The target is a peptidase family M41 protein from Rosenbergiella.

Target sequence: MENKEQQRFPKWERYLSIHEAGHALLAYLWGASFIEIGIADENRTIVFSGGNEHNDCKAACLHSLWHGDELTPDPKAMLSILIAGAAAESVYTGQSIDHLMTKTAKSDSKEISKALEKIQKKACGMPDHSEWMYLRSLSLCKSIVSIYWKDIEALADLVEQKRVTPHPEIINFFESRESLKEARIYQLIDTIDRGEAA

Starting minibinder sequence: SDPLVAALVHALVVSFLLRVGGLEFFREVRAMSREEAKERLKEALEEHGSSLGPSILEAMLRYIEEHPDQIIDAFDDFR

Structure prediction before any mutation:
Amino acid sequence: MENKEQQRFPKWERYLSIHEAGHALLAYLWGASFIEIGIADENRTIVFSGGNEHNDCKAACLHSLWHGDELTPDPKAMLSILIAGAAAESVYTGQSIDHLMTKTAKSDSKEISKALEKIQKKACGMPDHSEWMYLRSLSLCKSIVSIYWKDIEALADLVEQKRVTPHPEIINFFESRESLKEARIYQLIDTIDRGEAA
Amino acid sequence: SDPLVAALVHALVVSFLLRVGGLEFFREVRAMSREEAKERLKEALEEHGSSLGPSILEAMLRYIEEHPDQIIDAFDDFR
């Protein structure tokens, strides 16, 4: 029988599942080769299926991105995935994304800054390029979360059933969704980026 | 046809106009009638869009014509 002090660590709170489902959806749409979601125990620890331990967190979404032959994740993909957690949570709670970036998405905000730095370093003479990419990614995440809201809710339902939802279950879930059939954004964004560079 | 294509065009319109006009532009547009706002958005895109590819610009202009409220209302979340 749990005492009232354990309710300070909201292991069953839906906003966490929604937040991580947002990350997972965008990772899937970018073609991630691996996606796993974990909800932390009362010690704020997640042990993922491969033995990876994540401490000091309430929930986490692990993902691996591969685009072409590059070993380093595309910063534009990382930016979108990082924003998507707060974007989904914002729809669920009604709080602004900016507010969430100071609270439940604080670690995401730090990683967003790193991704923006990488994007700006690649911007051959375009000094506000990273700001443009952030605004584009923010708008895109809000739209995608809205379009696929029922899929985010269904994924949240799935991942709340246990501490860790491993990659095969995540992929089987996404591939079972008729709404997500043939949905991949990385080729579309690359086409737009090549047109803008010309 | 594709909802992802629509989401990308929406994101391009919102982010481009915010970049060239800032929040001040969108405050002005929101004070207009919907008909005036639509024409002002298209004008701003044409005025500043010389750096865009012509097919991208055409898609963005068509989006504004068909979904002006989606663009006008998108900035509630920025303020």
């Amino acid at each position: 029988m749990e005492n009232k002090e354990q309710q300070r660590f909201p292991k069953w709170e839906r906003y966490l599942s929604i937040h991580e489902a947002g990350h997972a959806l965008l990772a899937y749409l970018w073609g991630a080769s691996f996606i796993e979601i974990g909800i932390a125990d009362e010690n704020r620890t997640i042990v993922f299926s491969g033995g990876n331990e994540h401490n000091d967190c309430k929930a986490a979404c692990l993902h691996s991105l591969w685009h072409g032959d590059e070993l380093t994740p595309d910063p534009k993909a990382m930016l979108s995935i990082l924003i998507a957690g707060a974007a989904a949570e914002s729809v669920y709670t009604g709080q602004s994304i900016d507010h969430l970036m100071t609270k439940t998405a604080k670690s995401d905000s730090k990683e967003i800054s790193k991704a923006l730095e990488k994007i700006q370093k690649k911007a051959c003479g375009m000094p506000d390029h990273s700001e443009w990419m952030y605004l584009r990614s923010l708008s895109l995440c809000k739209s995608i979360v809205s379009i696929y809201w029922k899929d985010i809710e269904a994924l949240a339902d799935l991942v709340e059933q246990k501490r860790v939802t491993p990659h095969p279950e995540i992929i089987n879930f996404f591939e079972s969704r008729e709404s997500l059939k043939e949905a991949r954004i990385y080729q579309l964004i690359d086409t737009i980026d090549r047109g803008e560079a010309a | 046809s594709d909802p992802l294509v629509a989401a990308l065009v929406h994101a391009l319109v919102v982010s481009f106009l915010l970049r060239v006009g800032g929040l001040e532009f969108f405050r002005e547009v929101r004070a207009m009638s919907r008909e005036e706002a639509k024409e002002r958005l298209k004008e701003a895109l044409e005025e500043h869009g010389s750096s865009l590819g012509p097919s991208i610009l055409e898609a963005m202009l068509r989006y504004i014509e068909e979904h002006p409220d989606q663009i006008i209302d998108a900035f509630d979340d920025f303020r």

All structures and binding effects here are model predictions, so experiments might show otherwise.

## Variant 1

The binder bearing Leu8Ile + Leu12Gln is predicted to engage the target about as tightly as its parent, the starting design, which is retained. In binder helix 1, Ile8 trades target Leu140 for Ile185 while keeping Leu188, Ile189 and Ile192. The more polar Gln12 leaves target Trp132 but still meets Ile192.

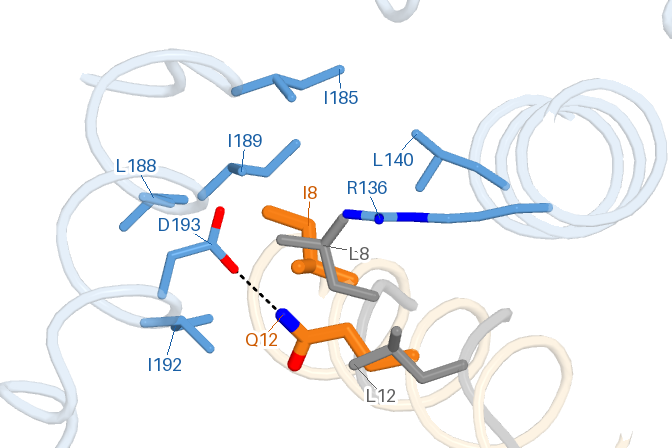
Leu8Ile + Leu12Gln near target Leu140, Ile185 and Ile192, with old side chains gray, new ones orange and target residues blue. Here and below, any dashes link polar atoms that lie close in one sampled model; the text goes by what most predictions agree on, which may be fewer bonds.

## Variant 2

The Asp2Asn + Ser15Glu + Ala74Phe edits greatly enhance predicted affinity and are carried forward. The binder shifts position. Where Ser15 lay against target Trp132, Leu135 and Arg136, the acidic Glu15 forms salt bridges with target Lys76 and Arg136. In helix 5, Phe74 reaches target Ser139, and the loop residue Asn2 grazes target Leu188; neither position had a steady partner before. Charge pairing plausibly helps, though no edit is isolated.

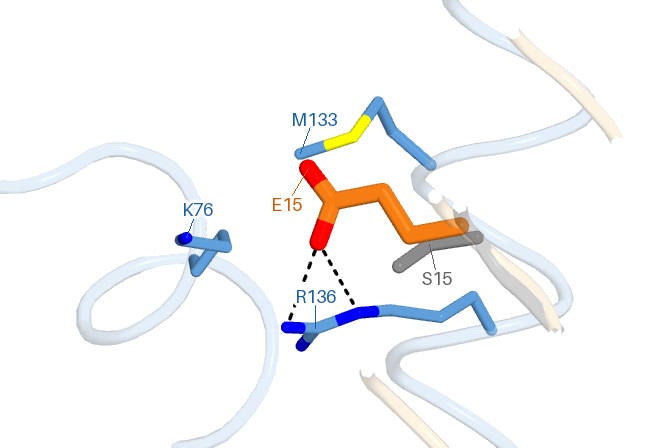
Ser15Glu near target Lys76 and Arg136, with the old binder overlaid on the new placement.

## Variant 3

The Ala7Val + Leu8Phe + Ser55Pro variant is predicted to bind far less strongly than the parent. It has no reliable placement, so explanations are tentative. Binder Leu8 sits against target Leu140, Ile185 and Leu188, where a phenyl ring may be too bulky. Val7 could crowd target Ser143, and proline could distort binder helix 4.

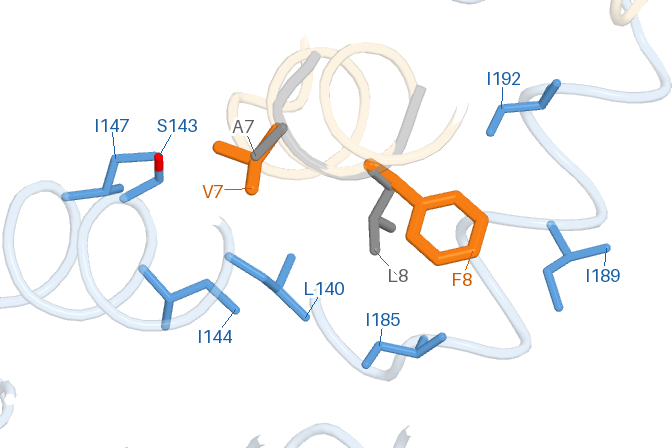
Leu8Phe + Ala7Val near target Leu140, Ser143 and Ile185.

## Variant 4

Leu8Ala + Glu15Pro + Ser55Glu likely makes a far poorer binder than the parent. No dependable complex emerges. Alanine would shrink the binder's hydrophobic contact at position 8, while Pro15 removes the charge that pairs with target Lys76 and Arg136 and may kink binder helix 1.

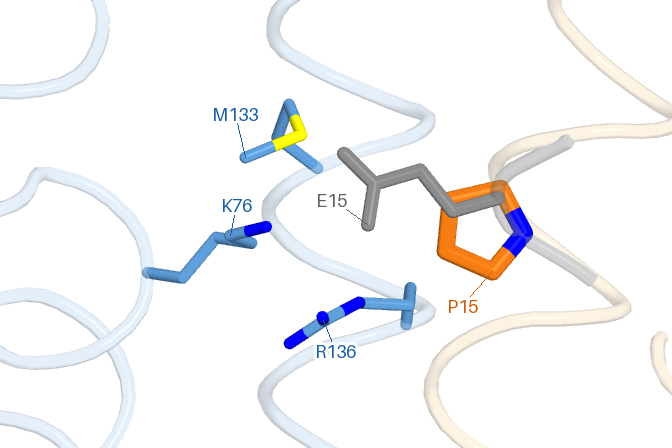
Glu15Pro near target Lys76 and Arg136, overlaid on the parent's placement.

## Variant 5

For Ala7Arg + His10Ile + Phe74Trp, computed affinity declines sharply from the parent. The binding arrangement is uncertain. Arginine may not fit where binder Ala7 skims target Leu140, Ser143 and Ile147. Beside target Ser139, Ile10 gives up hydrogen-bonding ability and Trp74 adds bulk.

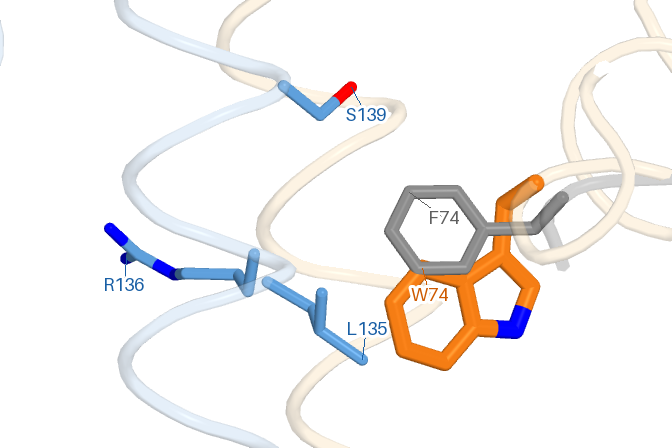
Phe74Trp near target Leu135 and Ser139, overlaid on the parent's placement.

## Variant 6

The binder bearing Leu18Lys + Leu23Tyr + Phe75Ala is expected to engage the target far less tightly than the parent. The variant cannot be placed reliably. In the parent, Leu18 rests on target Trp132, Leu23 brushes that ring, and Phe75 covers target Leu135. Adding charge and removing a phenyl ring may break up this hydrophobic patch.

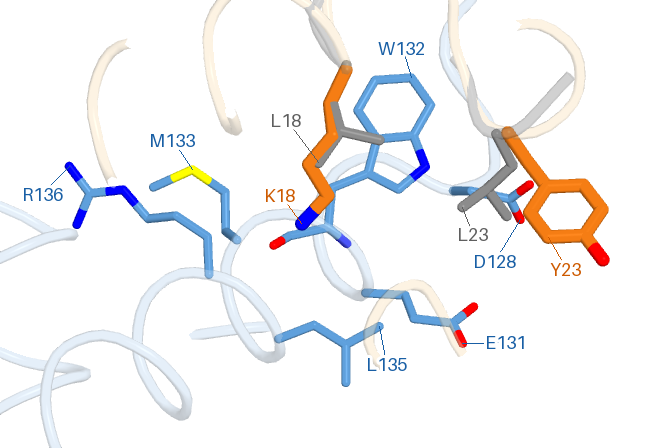
Leu18Lys + Leu23Tyr near target Trp132 and Leu135, overlaid on the parent's placement.

## Variant 7

The Glu15Trp + Ser55Gln edits greatly reduce predicted affinity. The modelled complex is unreliable, but tryptophan cannot replace the salt bridges to target Lys76 and Arg136. Gln55 may also matter, lengthening a binder side chain that only skirts target Ile192 through Gly195.

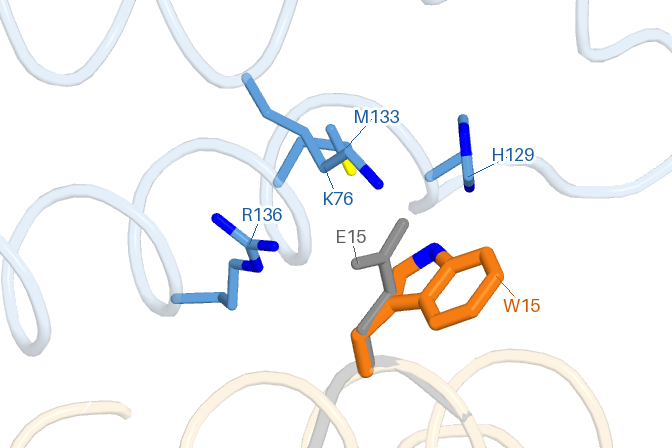
Glu15Trp near target Lys76 and Arg136, overlaid on the parent's placement.

## Variant 8

The Glu15Ser + Leu18Ala + Leu23Phe variant is modelled to bind far less strongly than the parent. The binder shifts, Ser15 forfeits the salt bridges, and Ala18 leaves target Trp132, merely brushing Leu135. In binder helix 2, Phe23 settles against target Glu131 and Leu135, apparently without making up for those losses.

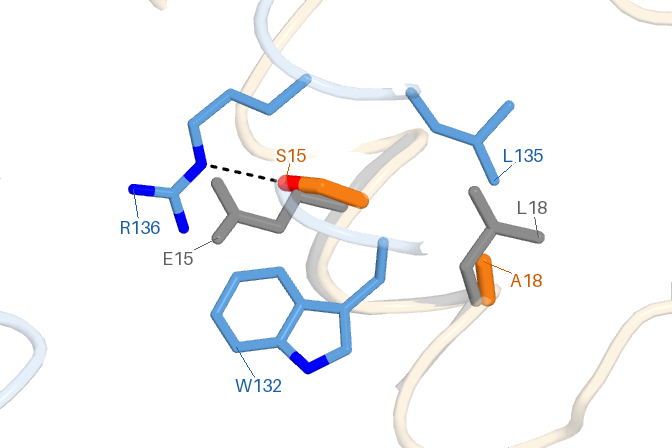
Glu15Ser + Leu18Ala near target Trp132, Leu135 and Arg136, with the old binder overlaid on the new placement.

## Variant 9

Leu12Asp + Ser55Ala likely makes a better binder than the parent, and both edits are kept. Leu12 had no steady partner in the parent, whereas Asp12 forms a salt bridge with target Arg136. Binder Val5 and Val9 also gain target Ala197 and Ile192, respectively. Ala55 keeps serine's faint contacts but may stabilize helix 4, so either edit could contribute.

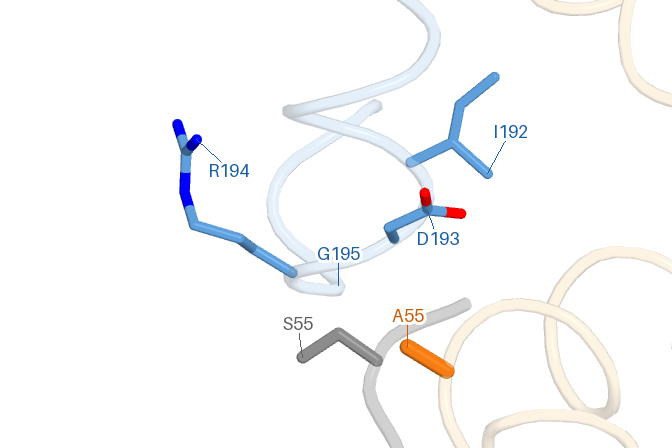
Ser55Ala near target Ile192, Asp193, Arg194 and Gly195.

## Variant 10

For Gly22Asn + Leu23Phe, computed affinity shows no clear departure from the parent, which stays. The binder's loop residue Asn22 leans on target Trp132, and Phe23 spreads across target Glu131, Trp132 and Leu135. Both replace glancing contacts, suggesting that extra coverage here adds little.

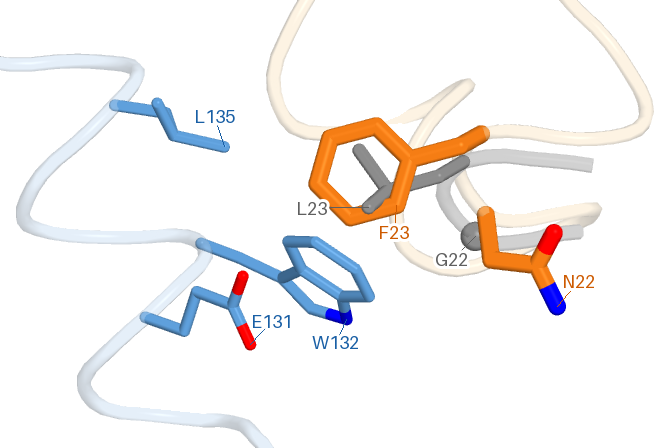
Leu23Phe + Gly22Asn near target Glu131, Trp132 and Leu135.

## Variant 11

The binder bearing Leu8Ile + Glu35Ala + Phe78Leu is predicted to engage the target more tightly than the parent, and replaces it. Ile8 trades target Leu140 for Ile189, while binder Ala11 picks up Leu140 and binder Leu4 gains target Leu29 and Ile185. Position 78 moves from target Leu138 to Leu135; position 35, in helix 3, remains without steady contact. Better hydrophobic fit is plausible, but Leu8Ile also appeared in the neutral first variant and cannot take sole credit.

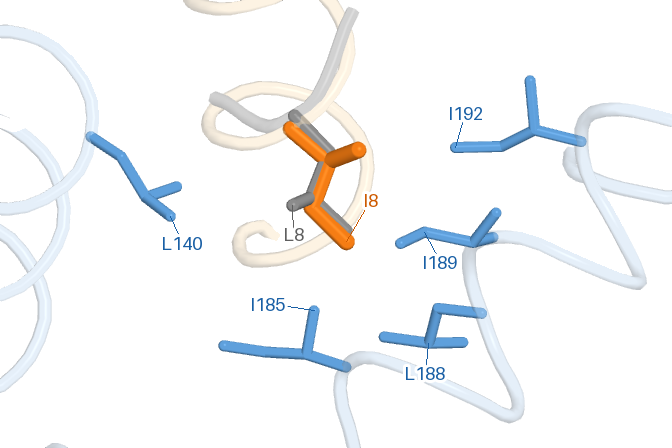
Leu8Ile among target Leu140, Ile185, Leu188, Ile189 and Ile192.

## Variant 12

The Glu15Tyr + Arg19Asn + Ala55Ser edits reduce predicted affinity. Tyr15 hydrogen-bonds to target His129 and lies against Trp132, Met133 and Arg136, but binder positions 12 and 15 both lose their salt bridges. The shorter Asn19 loses arginine's hydrogen bond to target His129 and most of its contact with Trp132. Aromatic contact seems insufficient to offset these losses.

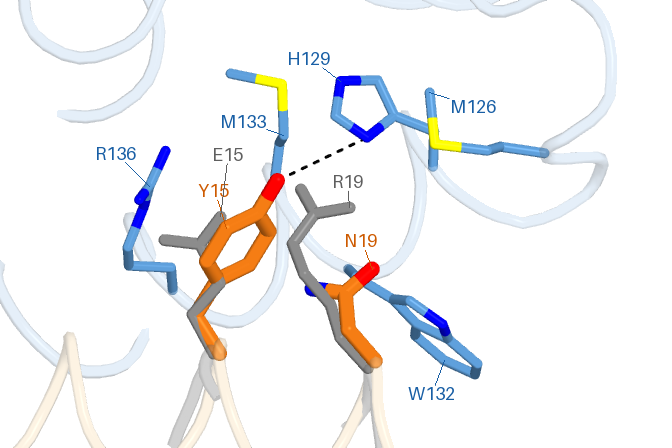
Glu15Tyr + Arg19Asn near target His129, Trp132 and Arg136.

## Variant 13

The Asn2Ser + Val14Leu + Arg19Gln variant is expected to bind far less strongly than the parent. Gln19 keeps target Trp132 but drops the hydrogen bond to His129. Leu14 only grazes target Ser139, where valine sat closely, and Ser2 loses asparagine's light contacts. Binder Leu4, Ala11 and Leu23 also lose hydrophobic contacts, suggesting a widespread loosening.

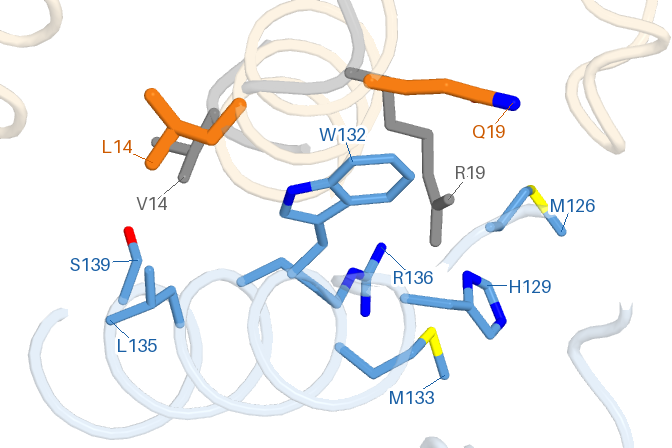
Arg19Gln + Val14Leu near target His129, Trp132 and Ser139.

## Variant 14

Pro3Ile + Leu23Ile + Phe74Tyr likely makes a far poorer binder than the parent. Tyr74 hydrogen-bonds to the backbone of target Leu135 and keeps Ser139, but gives up Leu138 and Lys142. Ile23 leaves target Trp132. Ile3 retains target Ile147, although neighboring binder Leu4 loses target Leu29 and Ile185. The lost packing may outweigh the new polar contact.

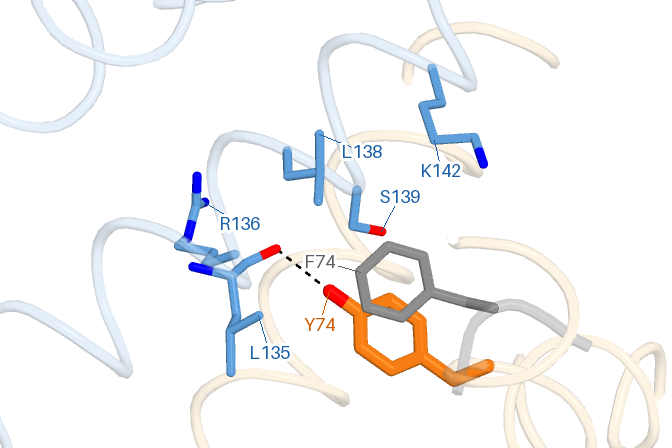
Phe74Tyr near target Leu135, Leu138, Ser139 and Lys142.

## Variant 15

For Glu15Ile + Arg19Thr + Ile56Phe, computed affinity falls far below the parent's. Ile15 touches target Trp132, Met133 and Arg136 but cannot form a salt bridge. Thr19 keeps target Trp132 without the His129 hydrogen bond. In helix 4, Phe56 presses on target Ile192 as binder Ile8 loses it. Again, hydrophobic contact appears not to replace the polar pairings.

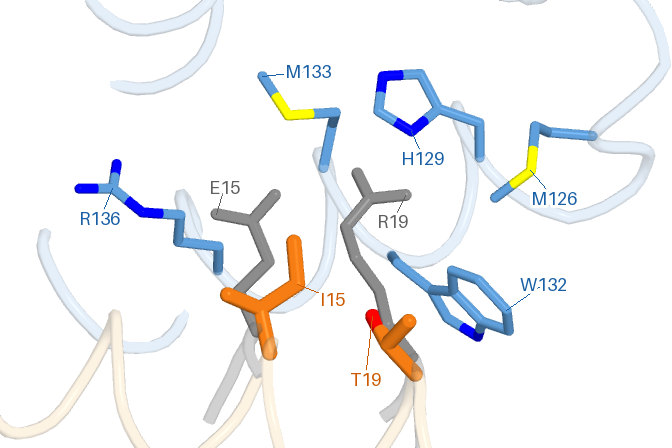
Glu15Ile + Arg19Thr near target His129, Trp132 and Arg136.

## The design and its lessons

Variant 11 is the overall best, with a confidently modelled interface and far better predicted binding than the start. It carries Asp2Asn + Leu8Ile + Leu12Asp + Ser15Glu + Glu35Ala + Ser55Ala + Ala74Phe + Phe78Leu.

Final sequence: SNPLVAAIVHADVVEFLLRVGGLEFFREVRAMSRAEAKERLKEALEEHGSSLGPAILEAMLRYIEEHPDQIIDFFDDLR

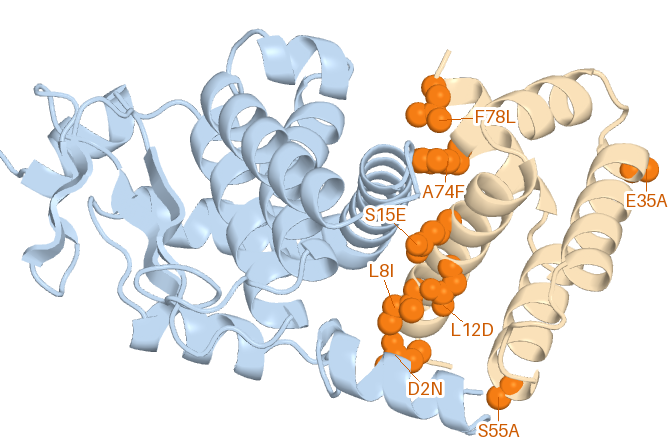
The final complex, with the target pale blue, the binder pale orange and side chains that differ from the start as orange spheres.

The predictions favor an interface carried by binder helix 1, although every edit was tested alongside others. At its start, aliphatic Leu4, Val5, Ile8 and Val9 cover the target's hydrophobic patch around Ile185, Leu188 and Ile192. Acidic binder residues at 12 and 15 pair with target Arg136. Binder Leu18, Arg19 and Leu23 gather around target Trp132, with the long arginine also hydrogen-bonding to target His129. From helix 5, hydrophobic Phe74 and Leu78 cover the target between Leu135 and Lys142.

The predictions disfavor combinations that replace binder Glu15, shorten Arg19, put phenylalanine or alanine at 8, enlarge Ala7 or Phe74, or make Leu18 small or charged. Added contacts are not expected to help when they cost existing salt bridges or hydrophobic packing.